User: The target is a BRCT domain-containing protein.

Target sequence: MIVGVQGTSSFDDYKVFLRAMGVALSGMPENDEYFYIYSAGPAKVNAMVMEFVNVSEKGMKSRGKKIKMYKVAPSWIAENFSEINYFAFLSKPSESNSKLVSEAQLNNVEVGIFKY

Starting antibody Fv, numbered sequentially along each chain: VH: EVQLVQSGAEVKKPGSSVKVSCKASGGIFSRHGFSWVRQAPGQGLEWMGGITPKFDTTNYAQKFQGRVTITADESTSTAYMELSSLRSEDTAVYYCARGVGNNIGRLESWGQGTLVTVSS VL: NFMLTQPHSVSESPGKTVTISCTRSSGGDIHPLVYWYQQRPGSAPTTVIYHANERPSGVPDRFSGSIDSSSNSASLTISGLKTEDEADYYCQSVDLSTNNVVFGGGTKLTVL

In silico complex, binder last:
Amino acid sequence: MIVGVQGTSSFDDYKVFLRAMGVALSGMPENDEYFYIYSAGPAKVNAMVMEFVNVSEKGMKSRGKKIKMYKVAPSWIAENFSEINYFAFLSKPSESNSKLVSEAQLNNVEVGIFKY
Amino acid sequence: EVQLVQSGAEVKKPGSSVKVSCKASGGIFSRHGFSWVRQAPGQGLEWMGGITPKFDTTNYAQKFQGRVTITADESTSTAYMELSSLRSEDTAVYYCARGVGNNIGRLESWGQGTLVTVSS
Amino acid sequence: NFMLTQPHSVSESPGKTVTISCTRSSGGDIHPLVYWYQQRPGSAPTTVIYHANERPSGVPDRFSGSIDSSSNSASLTISGLKTEDEADYYCQSVDLSTNNVVFGGGTKLTVL
């Protein structure tokens, strides 16, 4: 499973971030061997993804699965929605959605919007 | 059904340029990335560059930077690759390939190839 | 950019299984955006594996792929080899920092 992630610069709620990862994991097929997160930042969101990967790696490995993070530019996400199974966008409630949300929808990519 | 039809074979002198065309039929041209890949006789596939028309972006392999120009004409649904300062080592079959969506690295459809011969 | 290294050639008998390796070196970790192409003589390549282990429609299930983080490699496995599988096989990935495409050197498969 390949997951794209983007947040806004103001997003800083790790509990909401964990809920987004929980939703993404719930969509992982039983026979899929990997859960790979392509994070478009910003730096706080990249740090949250890194922490999540670090704490989850042992549990995933015990199930015969791999979890890993790759940092990417937002433009990489836009150009590569064909490779992404699920896209999570993280923002505060008052913020507009990224252009990547509408691009994901146009490419029939399942989107999670997490605003708290 | 997607088809990529390339321009015909060319014979060129060293120091000249060649411009190969790739006409895409089917679908919406601007929703796809395109890559150019060459193959010298008896050799492997070598990526030259790609274009994503929707975002007006091009990517070039470092080896070809400065000699290759990749363009697209949405009104004719045609991608182009121009290689300048030709040498005998540039003798190859030149392929265009269409990406899945805007991707230039997941190639779903390939043109028939264009043989370019650079004779000294 | 990184490099993808494949064996120059492999051979095996009909009905047997062959595995073609694709090792990433000169920077970065292997990731699941790995594609495998089959090219018969005089023809353009065709995709046999995408996303490391997925098959396009129409590709037989005897074609399979995997990645191995410990060896930093991807593999194409063809079971139940048929004479029509005799071809050149290329792995391909992308550099996530540049969006540049990288091909392996290719492997000639001979079915004896």
């Amino acid at each position: 499973m390949i997951v794209g992630v983007q947040g806004t610069s103001s997003f800083d709620d790790y509990k909401v971030f964990l809920r987004a990862m929980g939703v993404a994991l719930s969509g992982m097929p039983e026979n899929d061997e990997y859960f790979y997160i392509y994070s478009a930042g910003p730096a706080k969101v990249n740090a949250m993804v890194m922490e999540f990967v670090n704490v989850s790696e042992k549990g995933m490995k015990s199930r015969g699965k791999k979890i890993k993070m790759y940092k990417v530019a937002p433009s990489w996400i836009a150009e590569n929605f064909s490779e992404i199974n699920y896209f999570a966008f993280l923002s505060k409630p008052s913020e507009s959605n990224s252009k990547l949300v509408s691009e994901a929808q146009l490419n029939n990519v399942e989107v999670g919007i997490f605003k708290y | 059904e997607v088809q990529l039809v390339q321009s015909g074979a060319e014979v060129k002198k060293p120091g000249s340029s060649v411009k190969v065309s790739c006409k895409a039929s089917g679908g919406i041209f601007s929703r796809h990335g395109f890559s150019w890949v060459r193959q010298a006789p008896g050799q492997g596939l070598e990526w030259m560059g790609g274009i994503t028309p929707k975002f007006d972006t091009t990517n070039y392999a470092q080896k070809f930077q400065g000699r290759v120009t990749i363009t697209a004409d949405e009104s004719t649904s045609t991608a182009y690759m121009e290689l300048s300062s030709l040498r005998s080592e540039d003798t190859a079959v030149y392929y265009c390939a269409r990406g899945v969506g805007n991707n230039i690295g997941r190639l779903e459809s390939w043109g028939q190839g264009t043989l370019v011969t650079v004779s000294s | 950019n990184f490099m993808l290294t494949q064996p120059h050639s492999v051979s095996e008998s009909p009905g047997k299984t062959v595995t073609i390796s694709c090792t990433r070196s000169s920077g970065g970790d292997i990731h699941p955006l790995v594609y495998w192409y089959q090219q018969r003589p005089g023809s353009a390549p065709t995709t046999v594996i995408y996303h490391a282990n997925e098959r396009p429609s129409g590709v037989p299930d005897r074609f399979s792929g995997s990645i191995d983080s410990s060896s930093n490699s991807a593999s194409l496995t063809i079971s139940g080899l048929k004479t029509e599988d005799e071809a050149d096989y290329y792995c391909q990935s992308v550099d996530l920092s540049t969006n540049n495409v990288v091909f392996g050197g290719g492997t000639k498969l001979t079915v004896l």

All structures and effects on binding here are computed rather than measured.

For the first round, explain what V to Q at heavy position 100 does to binding.

Model: It is predicted to impair binding, so the starting design remains the incumbent. Heavy V100, in CDR-H3, rests against target S82 and hydrogen-bonds to it through the backbone. The glutamine variant cannot be placed reliably, so its contacts are unknown, but a longer, polar side chain may fit this spot poorly.

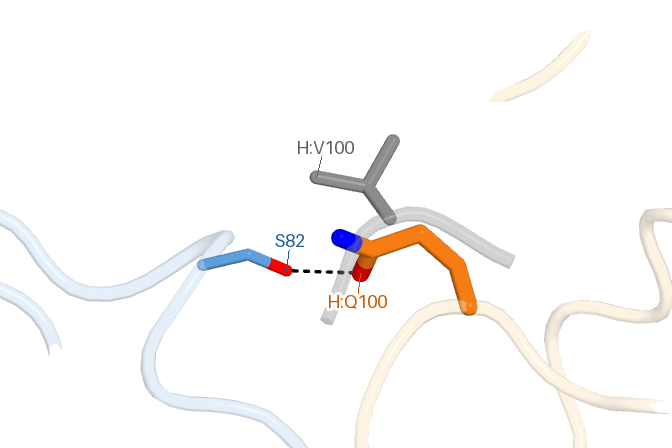
Heavy V to Q at position 100 beside target S82, with the old side chain in gray, the new one in orange and the target in blue. Dashes in these pictures mark polar contacts in a single prediction; a bond that most other predictions lack is treated as absent in the text.

User: Could R to D at heavy position 106 weaken the interaction with the target?

Model: Yes, it is predicted to weaken it, and the arginine stays. Heavy R106, in CDR-H3, lies against target E83 and forms a salt bridge with it. The variant's pose is uncertain, but aspartate would presumably replace that attraction with repulsion between negative charges.

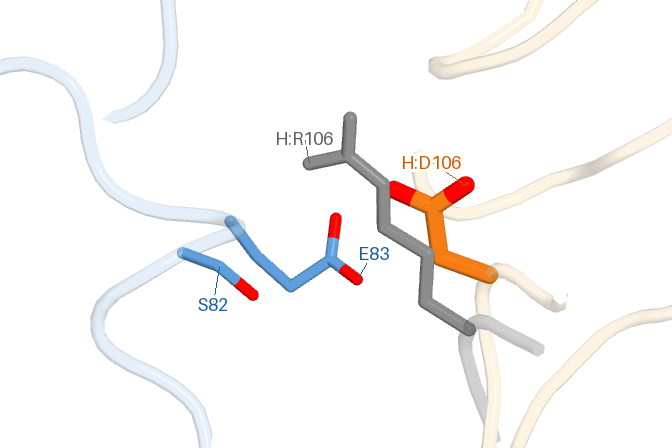
Heavy R to D at position 106, with target S82 and E83.

User: Judge the variant with K to R at heavy position 54: does binding drop?

Model: No, predicted binding climbs, and this becomes the incumbent. Either residue at this CDR-H2 position packs against target E103 and forms a salt bridge with it, so the contacts do not explain the gain. Arginine's broad guanidinium group may meet the carboxylate with better geometry.

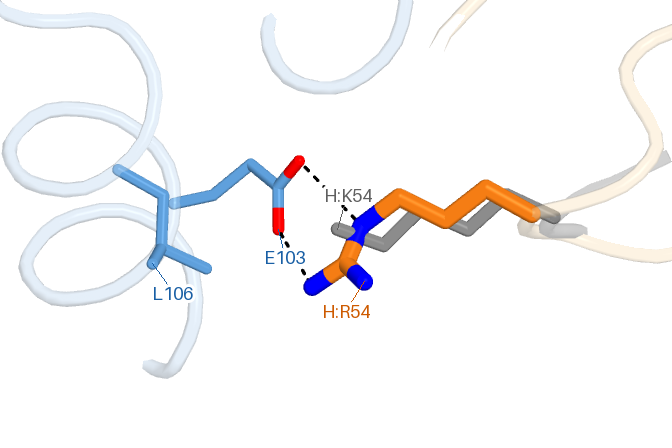
Heavy K to R at position 54, with target E103 and L106.

User: Would you expect P to M at light position 32 to destabilise the complex?

Model: No, predicted stability stays about the same, and the incumbent keeps its proline. Light P32, in CDR-L1, sits against target I2 and Y36. Methionine preserves those contacts and also reaches target Y34, which suggests that extra nonpolar contact alone offers little here.

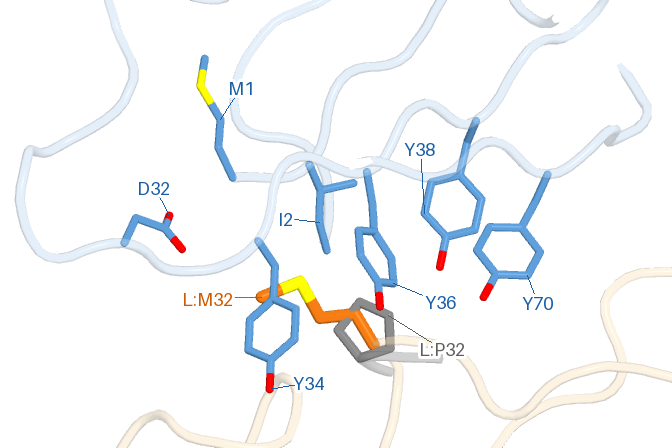
Light P to M at position 32, with target I2, Y34, Y36 and their neighbours.

User: Explain what N to D at heavy position 103 does to binding.

Model: It is predicted to impair binding severely, and the mutation is dropped. Heavy N103, in CDR-H3, hydrogen-bonds to target N80, S82 and E83, while its backbone bonds to that of target E79. No dependable pose emerges for the variant. Aspartate is similar in shape, so the likely trouble is losing the amide donor and bringing a negative charge close to the target's glutamates.

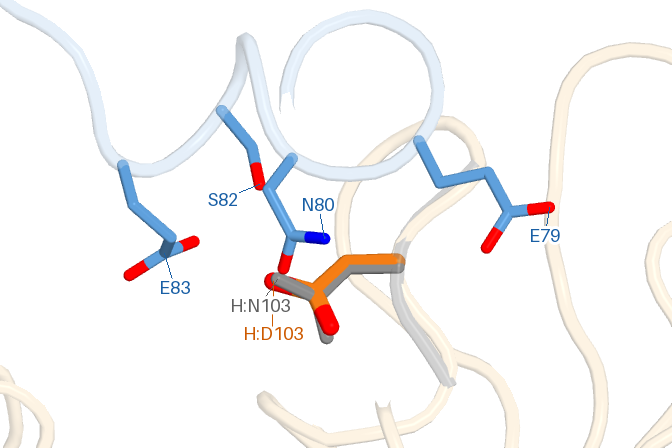
Heavy N to D at position 103, laid onto the earlier design's pose, with target E79, N80, S82 and E83.

User: Could G to I at heavy position 105 weaken the interaction?

Model: Unlikely; it is predicted to strengthen it greatly, making this the new incumbent. Heavy G105, in CDR-H3, has no consistent target contact, and isoleucine only grazes target N80 and E83. Elsewhere, light H31 gains packing with target Y36 and a hydrogen bond to target Y38. Heavy N103 trades its hydrogen bond to target N80 for packing, and heavy R54 stops packing against target E103.

So little direct contact hardly explains so large a gain. Replacing a flexible glycine may steady the loop and adjust how both chains sit.

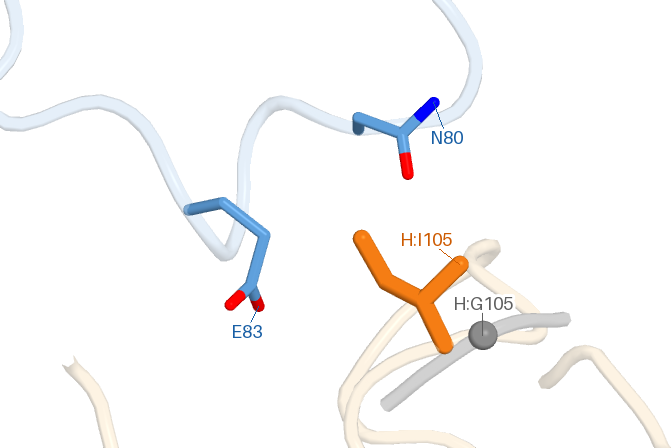
Heavy G to I at position 105, with target N80 and E83.

User: Judge the variant with R to K at heavy position 54: does binding drop?

Model: Yes, predicted binding drops, so arginine is retained. Lysine keeps the salt bridge to target E103, and heavy N102 even gains a hydrogen bond to that glutamate. The contacts again leave the preference unexplained, but it agrees with the earlier round at this position, now with heavy I105 present.

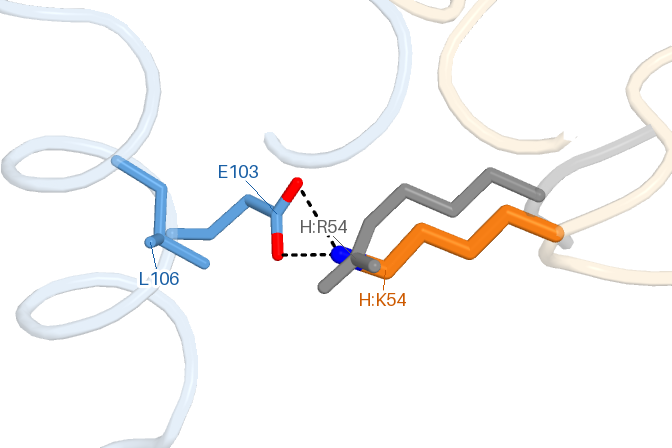
Heavy R to K at position 54, with target E103 and L106.

User: Would you expect F to Q at heavy position 55 to destabilise the complex?

Model: Yes, the modelled complex is destabilised, and the incumbent stands. Heavy F55, in CDR-H2, lies across target A78, E79 and E103, which glutamine merely brushes. Heavy V100 also loses its hold on target S82, and heavy N103 its backbone bond to target E79. New packing by light P32 and H51 does not compensate. The broad ring probably helps seat the heavy chain.

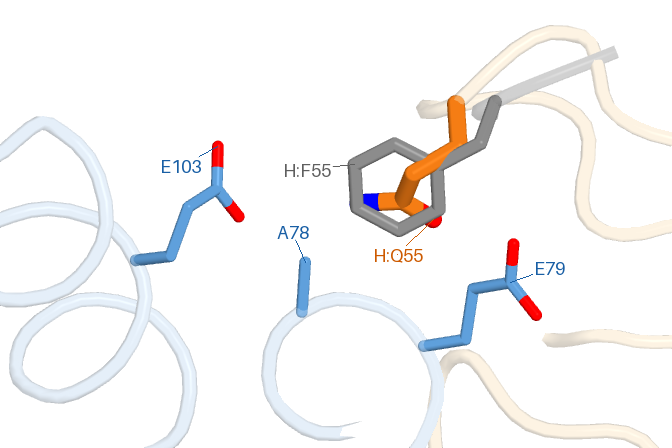
Heavy F to Q at position 55, with target A78, E79 and E103.

User: Explain what T to R at heavy position 52 does to binding.

Model: It sharply impairs predicted binding, so threonine stays. In the incumbent, heavy T52 in CDR-H2 makes only glancing contact with target E79. Arginine packs against that glutamate and forms a salt bridge with it, but heavy T57 loses its hydrogen bond to the same residue, and light S69 loses its contacts with target K66. The bulkier side chain may disturb the fit by more than the charge pair repays.

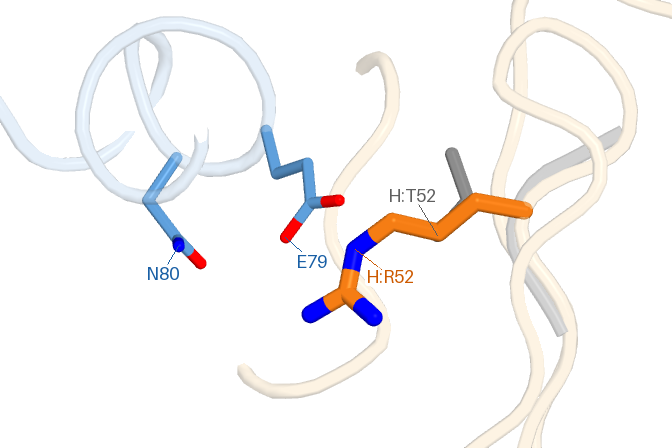
Heavy T to R at position 52, with target E79 and N80.

User: Could D to M at light position 29 weaken the interaction?

Model: Yes, it is expected to weaken it greatly, and it is not carried forward. Light D29, in CDR-L1, meets target K68 through packing and a salt bridge, whereas methionine only skims target Y70. Light I30 gains packing on that tyrosine, but light H31 loses its packing there and its hydrogen bond to target Y38, and light L33 leaves target I2. The aspartate may help position the whole loop.

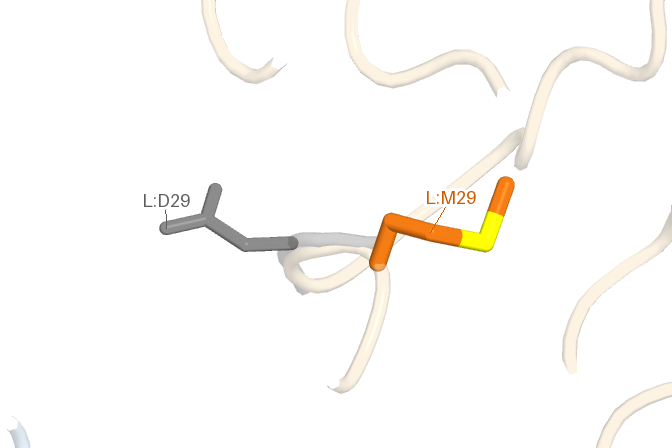
Light D to M at position 29, with the old binder laid onto the new pose and no target residue near enough to draw.

User: Judge the variant with Y to F at light position 35: does binding drop?

Model: No, predicted binding holds about steady, and the incumbent keeps its tyrosine. Light Y35, in CDR-L1, hydrogen-bonds to target E83. Phenylalanine lacks the hydroxyl and scarcely reaches that residue, while some packing is gained and lost elsewhere on the light chain. The hydrogen bond appears dispensable when the ring remains.

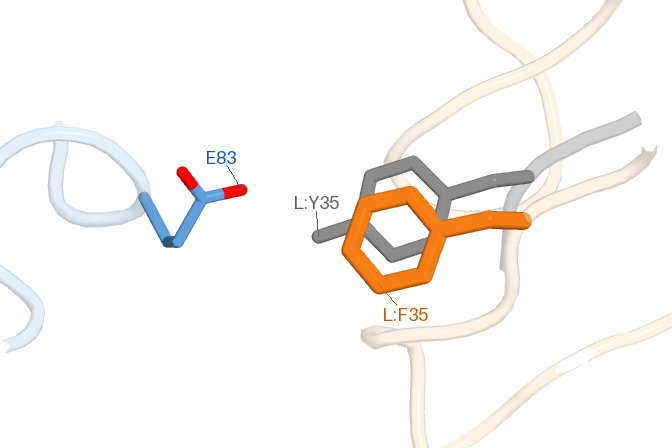
Light Y to F at position 35, with target E83.

User: Would you expect Y to R at light position 35 to destabilise the complex?

Model: Yes, the complex is predicted to be less stable, so the mutation is set aside. Arginine replaces the hydrogen bond to target E83 with a salt bridge. However, light H31 and L33 lose their packing with target Y36 and I2 respectively, and light I67 loses its backbone hydrogen bond to target Y34. Together with the phenylalanine result, this suggests that the ring's shape matters more than the polar link.

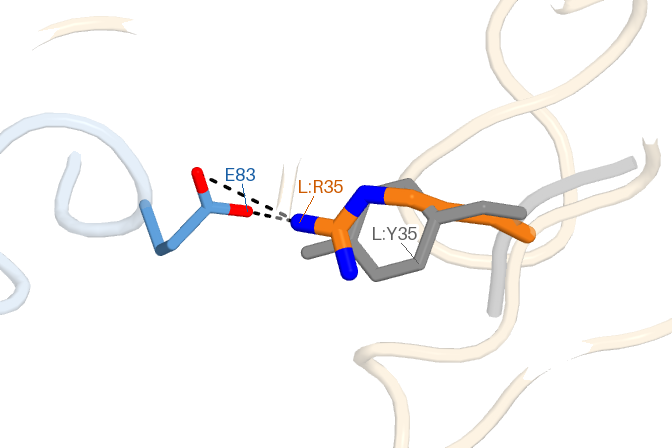
Light Y to R at position 35, with target E83.

User: Explain what P to R at light position 32 does to binding.

Model: It enhances predicted binding, and the variant becomes the incumbent. Arginine keeps proline's packing against target I2 and Y36 and extends it to target Y34. It adds a salt bridge to target D32, a hydrogen bond to the backbone of target Y34, and another from its own backbone to target Y38. Among other shifts, light N53 gains contact with target Y34, and light D29 loses its salt bridge to target K68. Since methionine reaches target Y34 without benefit, the polar contacts are the likelier source of the gain.

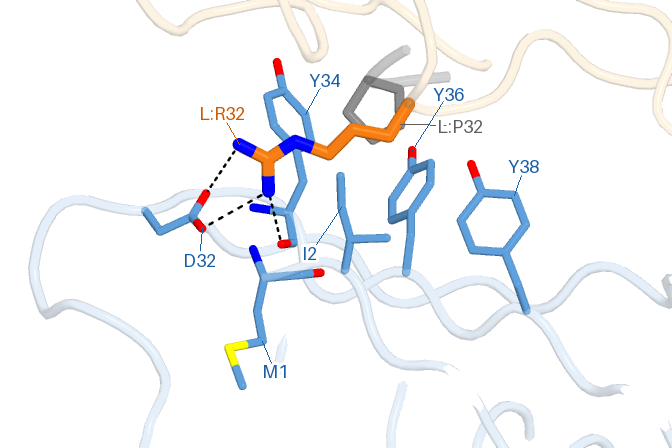
Light P to R at position 32, with target M1, I2, D32, Y34, Y36 and Y38.

User: Could I to Q at heavy position 105 weaken the interaction?

Model: Yes, the prediction is a weaker interaction, so isoleucine stays. Glutamine turns a faint contact with target N80 into a hydrogen bond, heavy N102 gains packing with target E79, and light D29 regains its salt bridge. But heavy N103 stops packing against target N80, and light N99 loses its contacts with target W76. A branched, nonpolar residue may be better at supporting the surrounding loops.

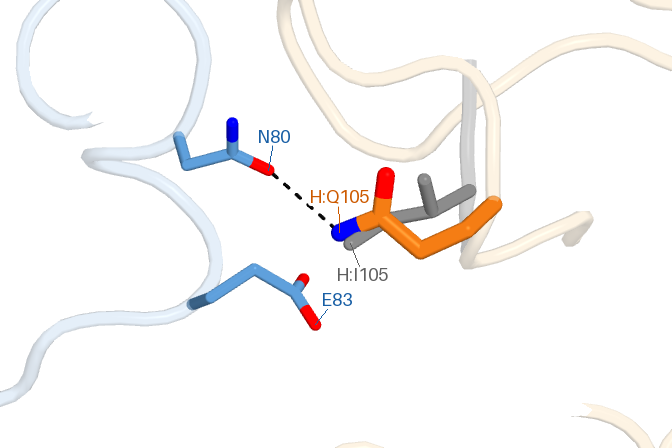
Heavy I to Q at position 105, with target N80 and E83.

User: Judge the variant with R to N at light position 32: does binding drop?

Model: No, computed binding holds roughly steady, and arginine remains in the incumbent. Asparagine gives up the salt bridge to target D32 and the contacts with target Y34. It still lies against target I2 and Y36, and it hydrogen-bonds to target Y38 and the backbone of target M1. Positive charge therefore seems optional. What arginine and asparagine share, and proline and methionine lack here, is hydrogen bonding alongside the packing.

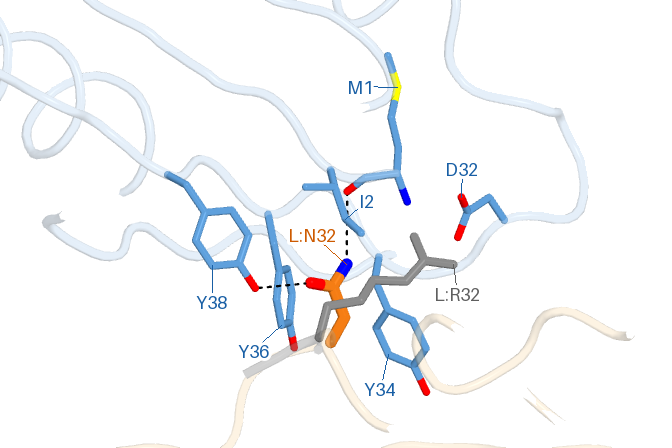
Light R to N at position 32, with target M1, I2, D32, Y34, Y36 and Y38.

User: Would you expect F to Y at heavy position 55 to destabilise the complex?

Model: No, stability is expected to stay about the same, and phenylalanine is kept. Tyrosine preserves the packing across target A78, E79 and E103, adding hydrogen bonds to target E103 and the backbone of target A78. Heavy T57 loses its bond to target E79, which may offset them. Given the glutamine result, the ring seems to be what counts.

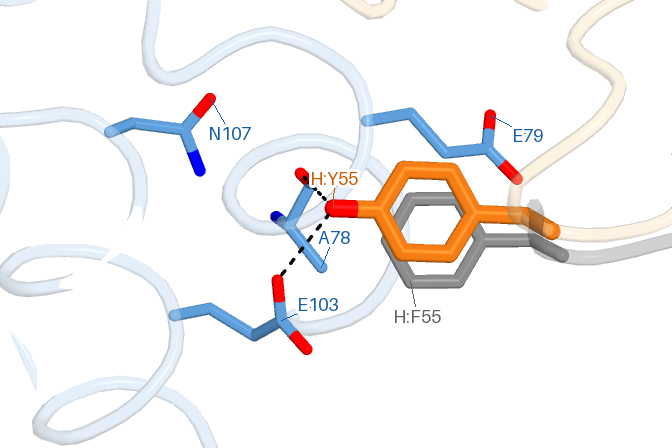
Heavy F to Y at position 55, with target A78, E79, E103 and N107.

User: Which design is best overall?

Model: The incumbent carrying K to R at heavy position 54, G to I at heavy position 105 and P to R at light position 32. It is predicted to bind far better than the start, and its interface is modelled with confidence.

Its sequence: VH: EVQLVQSGAEVKKPGSSVKVSCKASGGIFSRHGFSWVRQAPGQGLEWMGGITPRFDTTNYAQKFQGRVTITADESTSTAYMELSSLRSEDTAVYYCARGVGNNIIRLESWGQGTLVTVSS VL: NFMLTQPHSVSESPGKTVTISCTRSSGGDIHRLVYWYQQRPGSAPTTVIYHANERPSGVPDRFSGSIDSSSNSASLTISGLKTEDEADYYCQSVDLSTNNVVFGGGTKLTVL

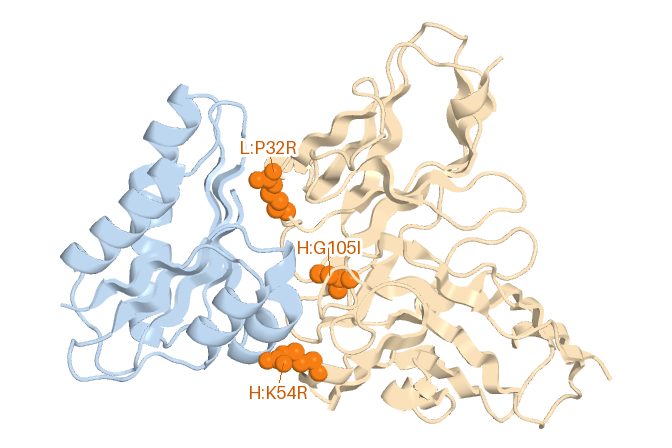
The whole final complex, with the target in pale blue, the binder in pale orange and the side chains that differ from the start as orange spheres.

User: What does this target want from a binder?

Model: Along the target's acidic helical surface, around E79, E83 and E103, the predictions favor arginine at heavy 54 and 106 and a neutral asparagine at heavy 103. Shape matters too: they favor an aromatic ring at heavy 55 and light 35, with the hydroxyl optional, and compact threonine and valine at heavy 52 and 100 respectively. Isoleucine at heavy 105 gives the largest predicted gain, probably by supporting the loop.

On the target's strands, around I2, Y36, Y38 and Y70, they favor a residue at light 32 that both packs and hydrogen-bonds, such as arginine or asparagine, and aspartate over methionine at light 29. Light H31, L33, L96 and N99 also cover the target's aromatic residues, though no round tests them.

The changes to avoid are acidic residues facing target E83, glutamine in place of the nonpolar heavy residues at 55, 100 and 105, and arginine at heavy 52 or light 35. In these predictions, a new salt bridge or hydrogen bond can cost more in neighbouring contacts than it returns.